Reading a minibinder interface on a cyanobacterial DUF86 protein

The surface this binder covers is made of helices and a connecting loop on a DUF86 domain-containing protein from Cyanophyceae. Leucines and isoleucines lie among acidic aspartates, and the loop offers a valine and a tyrosine. The binder, 92 residues long, meets this surface mainly with its second and third helices.

Target sequence: MRREALKRLLDAFEAIKAIERFIENCTLDHYLDDELIQSAVERKFEIIGEALKRALEADPSVLTIIPDLHRIVGTRNRIIHVYEAVDQLILWDSIQNDLPGLKSSLLAVLEKDPPTT

Starting binder sequence: SLKKEIEELIAAIRKTIDEILEQVKAALEAGKPGLAKMLQEKVSGFRDILAEKEKADESEYEEIIELLKELLEAAKLYYALSVKQNAIDAAQ

Predicted starting complex, target first:
């Protein structure tokens, strides 16, 4: 895999780990009441989406490793246009049901082919 | 007709709102007041949009139909997510 793609995959992996730290002791109800955590999660989802998109641009083989990439990138874009706001329930659902599988796929790639310094 | 399509979309959105309100009650009973509050706020927003669009004239009907389709999809999404979140405790 191209070095540029691996660097972007590492960025996505680190952003997932950051989200996990932010919500470590957080229920859905706590998350919905904490604008600081919400803002931090939103920013990390932006980083993940951009990193995955740029990794795919750098090396199309990323799709064979992360077949759900387009769906996952689209999670941030599932903003309900009528409200014109980022939907926290959609983000929470993605954290619980999408990020663990993505993290595992990224780790497997990065262990086999770590980006060089 | 366009007016009939608007009436059918409004009816479908109102039905979905009623379903979400059932999930609000379930969330309160499950000790999830944050989820209940969020769903109530979404329902309030849906109702405000419906009240505004019911006043539209015929020149706006095609635009309103597209908005109501998006609103129905949003309401269905919130219903599905609310059912999912309420079911997590039932699985434990």
């Amino acid at each position: 895999m191209r070095r540029e793609a691996l660097k972007r995959l590492l960025d996505a992996f680190e952003a997932i780990k950051a989200i996990e730290r932010f919500i470590e002791n957080c229920t859905l109800d706590h998350y919905l009441d904490d604008e600081l955590i919400q803002s931090a999660v939103e920013r990390k989802f932006e980083i993940i989406g951009e990193a995955l998109k740029r990794a795919l641009e750098a090396d199309p083989s990323v799709l064979t490793i992360i077949p759900d990439l387009h769906r996952i990138v689209g999670t941030r874009n599932r903003i309900i246009h009528v409200y014109e706001a980022v939907d926290q329930l959609i983000l929470w659902d993605s954290i619980q049901n999408d990020l663990p599988g993505l993290k595992s796929s990224l780790l497997a790639v990065l262990e086999k082919d770590p980006p060089t310094t | 007709s366009l007016k009939k399509e608007i009436e059918e979309l409004i009816a479908a959105i109102r039905k979905t709102i009623d379903e979400i309100l059932e999930q609000v009650k379930a969330a309160l009973e499950a000790g999830k007041p944050g989820l209940a509050k969020m769903l109530q706020e979404k329902v309030s927003g849906f109702r405000d949009i419906l009240a505004e669009k019911e006043k539209a004239d015929e020149s706006e009907y095609e635009e309103i139909i597209e908005l109501l389709k998006e609103l129905l999809e949003a309401a269905k999404l919130y219903y599905a997510l609310s059912v999912k979140q309420n079911a997590i405790d039932a699985a434990q």

All structures and effects on binding here are computed, and none is measured. Each variant is built on and compared with the template, the best design so far. Changes are always in the binder.

Does G to N at position 34 improve predicted affinity over the starting design?

Result: Yes, predicted affinity is better. In the binder's second helix, glycine offers only a backbone hydrogen bond to the target's D29. Asparagine keeps that bond, adds hydrogen bonds to the side chain and backbone of D29, and rests against both it and the target's D33. The binder's L35 also gains contact with the target's L32. A small amide that donates hydrogen bonds seems well suited to this acidic edge. The variant becomes the template.

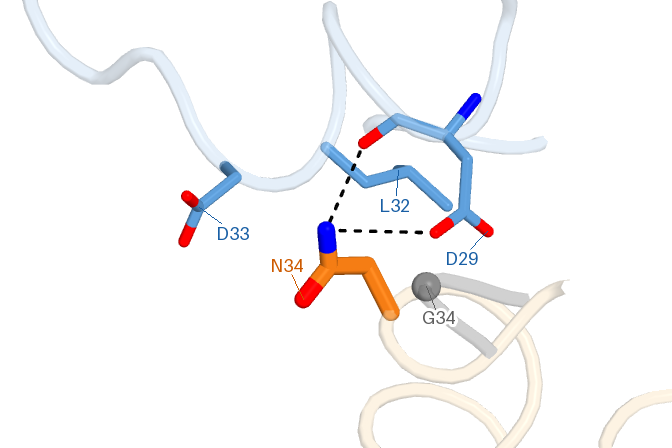
G to N at position 34 beside target D29, L32 and D33, with the old side chain gray, the new one orange and target residues blue. These views use one predicted model apiece and draw its polar contacts as dashes; some don't hold up in repeat predictions, and the text doesn't count them.

Is M to F at position 38 expected to leave binding better or worse?

Result: Better, in the prediction. Both side chains reach from the second helix to the target's L32 and L89, so new partners do not explain the gain. A broad, rigid ring may fit these leucines more snugly than flexible methionine. F38 is carried forward.

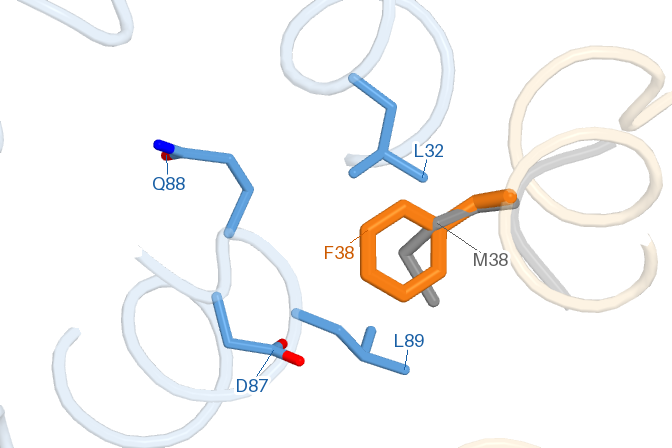
M to F at position 38, with target L32, D87, Q88 and L89.

Would the variant with Q to Y at position 85 bind less well than the template?

Result: No, it is predicted to bind better. Glutamine, in the third helix, touches only the target's L28. Tyrosine extends to the target's L89, W92 and D93 as well, and forms a hydrogen bond with D93. Elsewhere, the binder's Y78 gains the target's I90, while its L35 loses the target's L28. Tyrosine probably suits this spot by supplying a ring for the hydrophobic residues and a hydroxyl for the aspartate. Y85 joins the template.

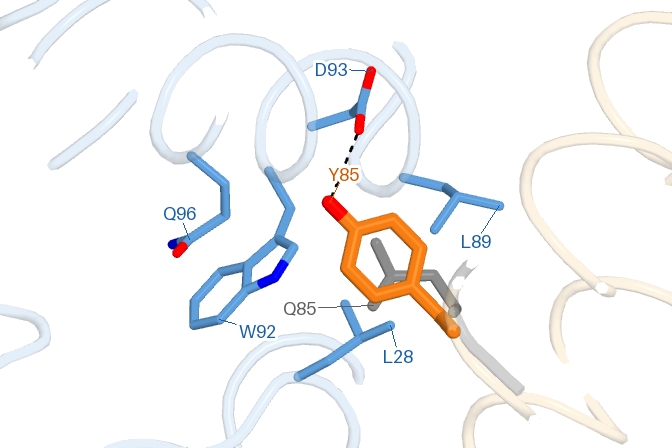
Q to Y at position 85, with target L28, L89, W92, D93 and Q96.

Is L to Y at position 81 bad news for binding?

Result: Yes, predicted binding suffers. One helical turn from position 85, leucine lies against the target's L89, I90 and D93. Tyrosine keeps these partners and adds a hydrogen bond to D93, but the binder's L35 loses the target's L89 and its Y78 loses the target's I90. The larger ring may disturb its neighbors in this setting. L81 stays.

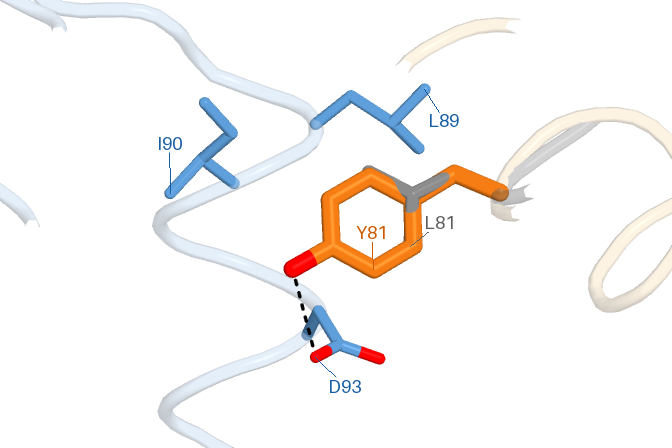
L to Y at position 81, with target L89, I90 and D93.

How do K to M at position 32, E to I at position 70 and Y to N at position 78 together affect affinity?

Result: They probably raise it, according to the prediction. In a binder loop, lysine only grazes the target's D29, whereas methionine settles against it. In the third helix, glutamate brushes the target's I80, whereas isoleucine contacts the target's R78 and V82. Asparagine at binder position 78 preserves tyrosine's hydrogen bond to the target's D87 but gives up its packing against D87 and I90. The binder's F38 also gains the target's Q88. Added nonpolar contact or reduced bulk could be responsible, but no single change can take the credit. All three enter the template.

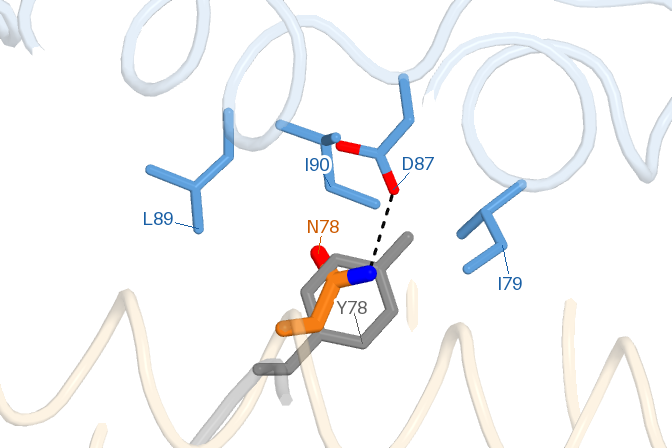
Y to N at position 78, with target I79, D87, L89 and I90.

What impact does L to I at position 71 have on binding strength?

Result: Predicted strength is essentially unaffected. Both isomers lean from the third helix onto the target's Y83, and this loop residue seems indifferent to where the side chain branches. The template keeps L71.

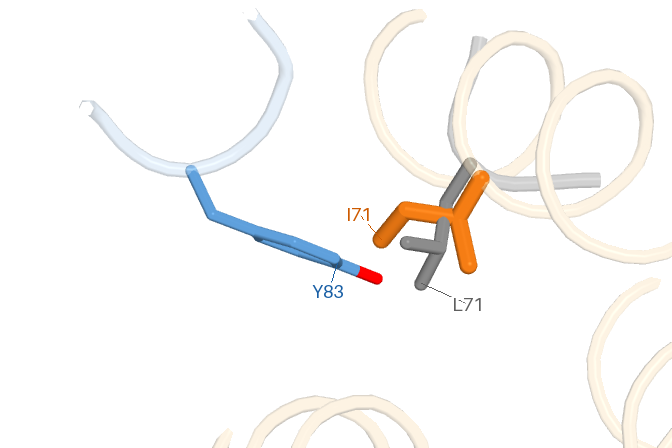
L to I at position 71, with target Y83.

Does L to Y at position 81 give better affinity on the current template?

Result: No, predicted affinity is about equal. Tyrosine again retains leucine's contacts with the target's L89, I90 and D93, and now forms hydrogen bonds with the target's R76 and D93. This time the binder's neighboring residues lose nothing. The smaller asparagine at binder position 78 may leave more room, although two other template positions have also changed. With no gain from the extra bonds, L81 remains.

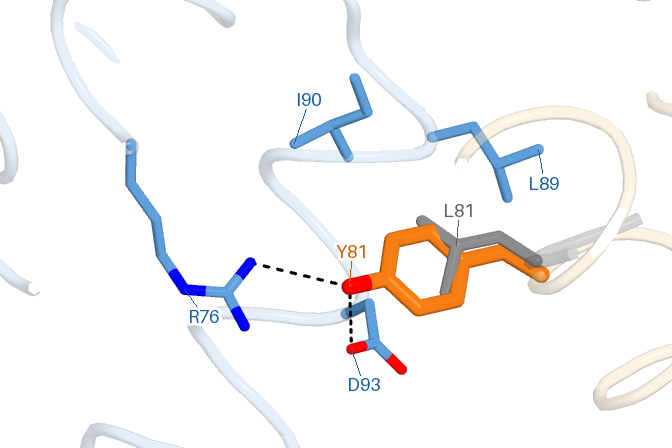
L to Y at position 81, with target R76, L89, I90 and D93.

Does I to V at position 65 leave the binder binding better or worse?

Result: Neither, as modelled binding looks about equal. This third-helix position makes no lasting target contact with either residue, which probably explains why removing one carbon matters so little. The change is not kept.

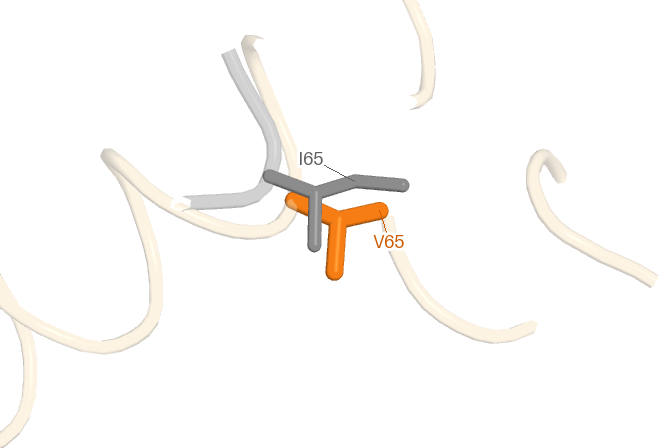
I to V at position 65, with no target residue near enough to be drawn.

Would G to M at position 45 make the binder bind less well?

Result: No, it is predicted to bind about as well. Glycine in the second helix has no consistent target partner, while methionine reaches the target's Y83. Methionine against an aromatic ring is often a favorable pairing, yet here it brings no evident benefit. G45 stays.

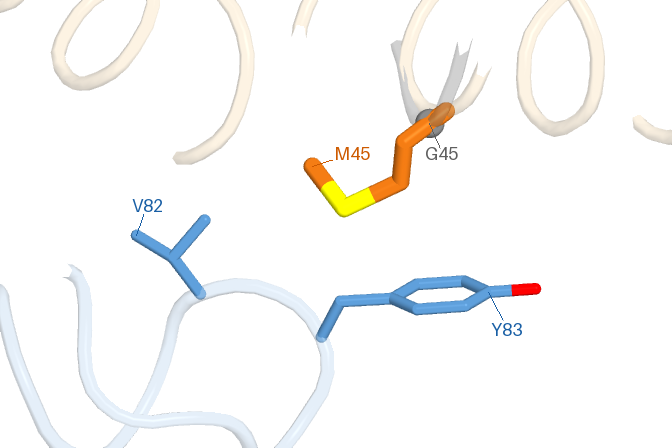
G to M at position 45, with target V82 and Y83.

Is A to E at position 74 bad news for the interface?

Result: No, the prediction is neutral. Alanine in the third helix sits against the target's V82. Glutamate loses that contact and puts a negative charge near the target's D87, and the binder's F38 loses the target's Q88. These shifts look unfavorable, so the contacts do not explain the tolerance. The template retains A74.

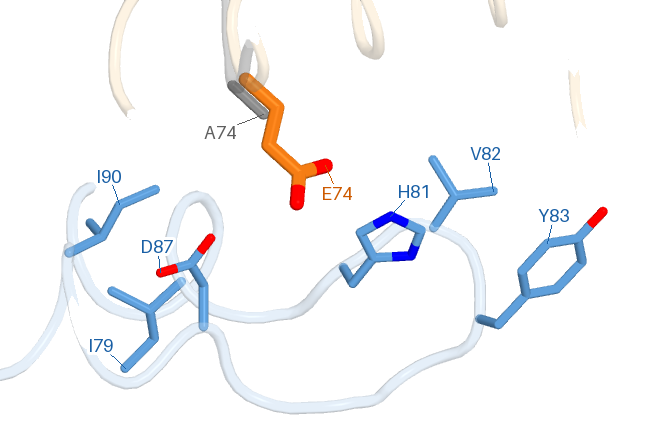
A to E at position 74, with target I79, H81, V82, Y83, D87 and I90.

How does L to F at position 71 change affinity?

Result: Predicted affinity is probably unchanged. Leucine touches the target's Y83, and phenylalanine spreads over its V82 as well. Since leucine, isoleucine and phenylalanine all fare alike, the position appears to accept varied hydrophobic shapes without rewarding extra size. L71 is retained.

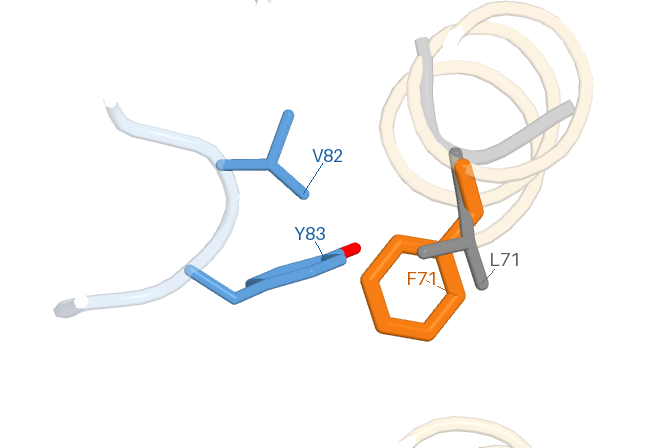
L to F at position 71, with target V82 and Y83.

What is the effect of I to D at position 70 on binding strength?

Result: Computed strength stays about the same. Isoleucine rests on the target's R78 and V82, while the short, charged aspartate only skims V82. This suggests that isoleucine's packing is dispensable and may not account for the earlier joint gain. I70 nevertheless stays, since the variant is no improvement.

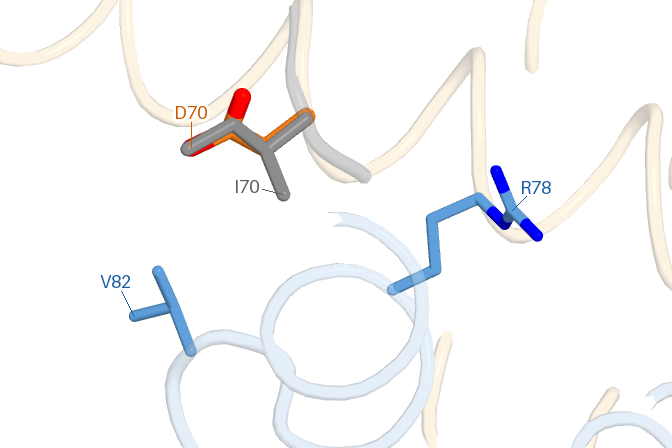
I to D at position 70, with target R78 and V82.

Does F to Q at position 46 give better affinity than the template has?

Result: No, expected affinity is about equal. In the starting design, this second-helix phenylalanine touches the target's Y83, but in the current template it has no persistent target contact. Nor does glutamine, so the swap from aromatic to polar seems to leave the interface alone. F46 remains.

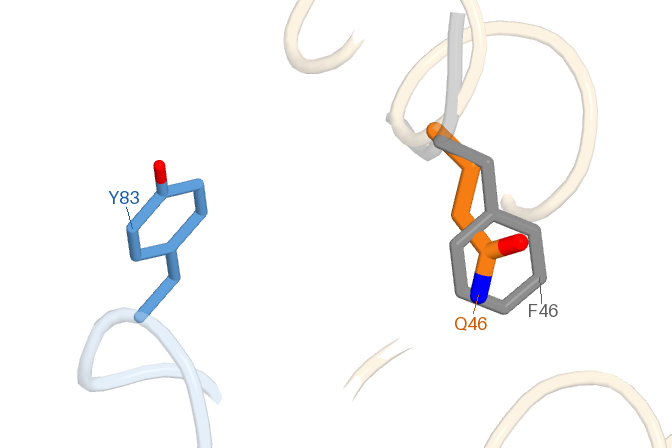
F to Q at position 46, with target Y83.

Taken together, do E to Q at position 52, L to I at position 71 and L to Y at position 81 leave binding better or worse?

Result: Neither, as predicted binding is much the same. Position 52, in the second helix, has no stable target contact whether charged or neutral. The binder's I71 keeps leucine's contact with the target's Y83. Its Y81 covers the target's L89, I90 and D93 as leucine does and adds a hydrogen bond to D93, while its K84 gains one to the target's N97. Once more, added hydrogen bonds bring no gain, and none of these changes is adopted.

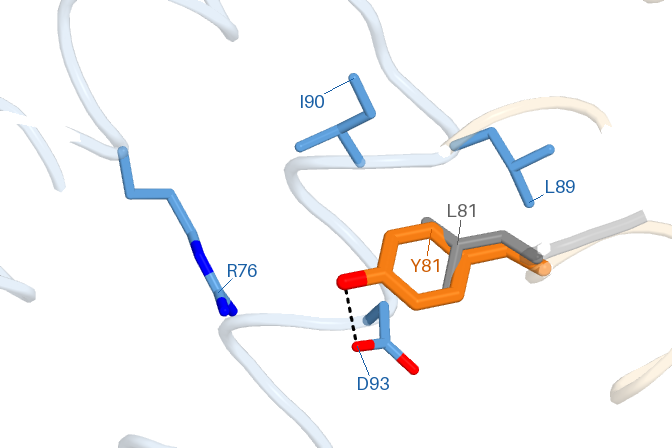
L to Y at position 81, with target R76, L89, I90 and D93.

Would the variant with L to V at position 77 bind the target less well?

Result: No, about as well in the prediction. Both residues reach from the third helix to the target's I90, and with valine the binder's K84 also forms a hydrogen bond to the target's N97. The smaller hydrophobic side chain appears sufficient but no better, so L77 stays.

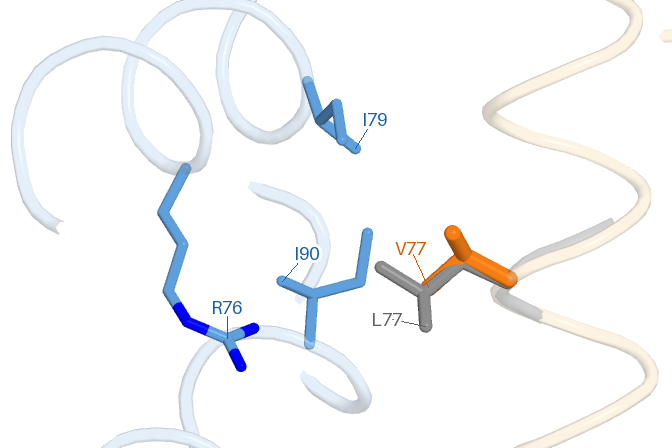
L to V at position 77, with target R76, I79 and I90.

Is F to I at position 46 bad news for binding?

Result: No, it is predicted to be neutral. Like phenylalanine and glutamine, isoleucine makes no regular target contact, which suggests that this position contributes little to the interface. The template is unchanged.

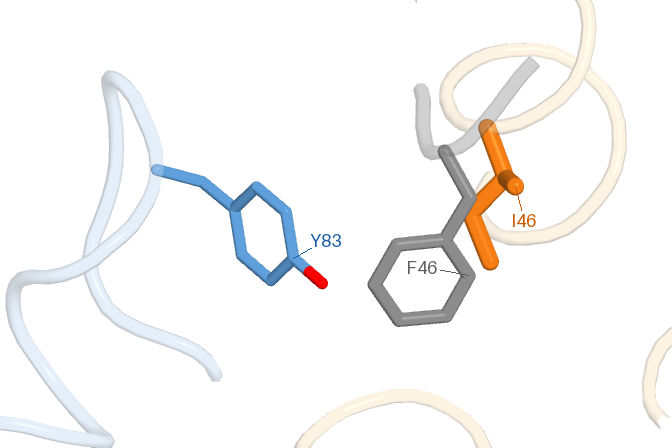
F to I at position 46, with target Y83.

The best design overall therefore carries M32, N34, F38, I70, N78 and Y85. It is predicted to bind far better than the starting design, and its interface is modelled with confidence.

Final binder sequence: SLKKEIEELIAAIRKTIDEILEQVKAALEAGMPNLAKFLQEKVSGFRDILAEKEKADESEYEEIIELLKILLEAAKLNYALSVKYNAIDAAQ

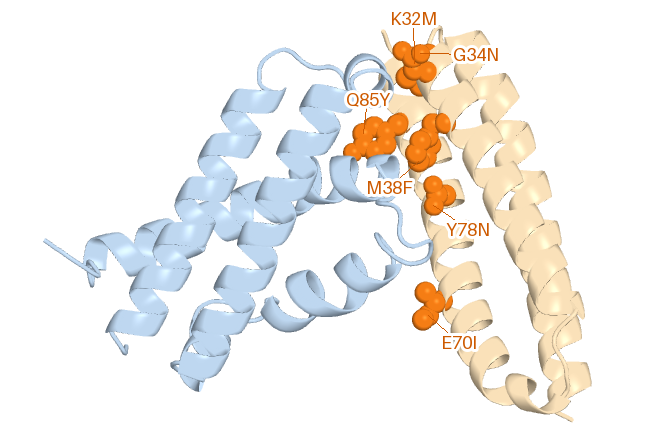
The whole final complex, with the target pale blue, the binder pale orange and side chains that differ from the start as orange spheres.

What, then, does this target want? The predictions favor covering its hydrophobic patch of L28, L32, L89, I90 and W92 while offering hydrogen bonds to the surrounding aspartates. The clearest preferences are a small amide at binder position 34 for the target's D29, an aromatic ring at 38 for its L32 and L89, and a tyrosine at 85 that spans the patch and bonds to its D93. Aliphatic side chains at binder positions 35, 77 and 81 complete the packing. The binder's K42 and K84 form salt bridges with the target's D87 and D93, respectively, though neither lysine is varied. The binder's M32, I70 and N78 are favored only as a group.

Opposite the target's V82 and Y83, the predictions are permissive: varied hydrophobic residues serve at binder position 71, and positions 70 and 74 even tolerate an acid. They give no reason to add bulk at binder position 45 or to pursue positions 46, 52 and 65, which lack steady target contact. The change to avoid is tyrosine at binder position 81, especially alongside tyrosine at 78, because despite its added hydrogen bonding it is predicted at best to match leucine.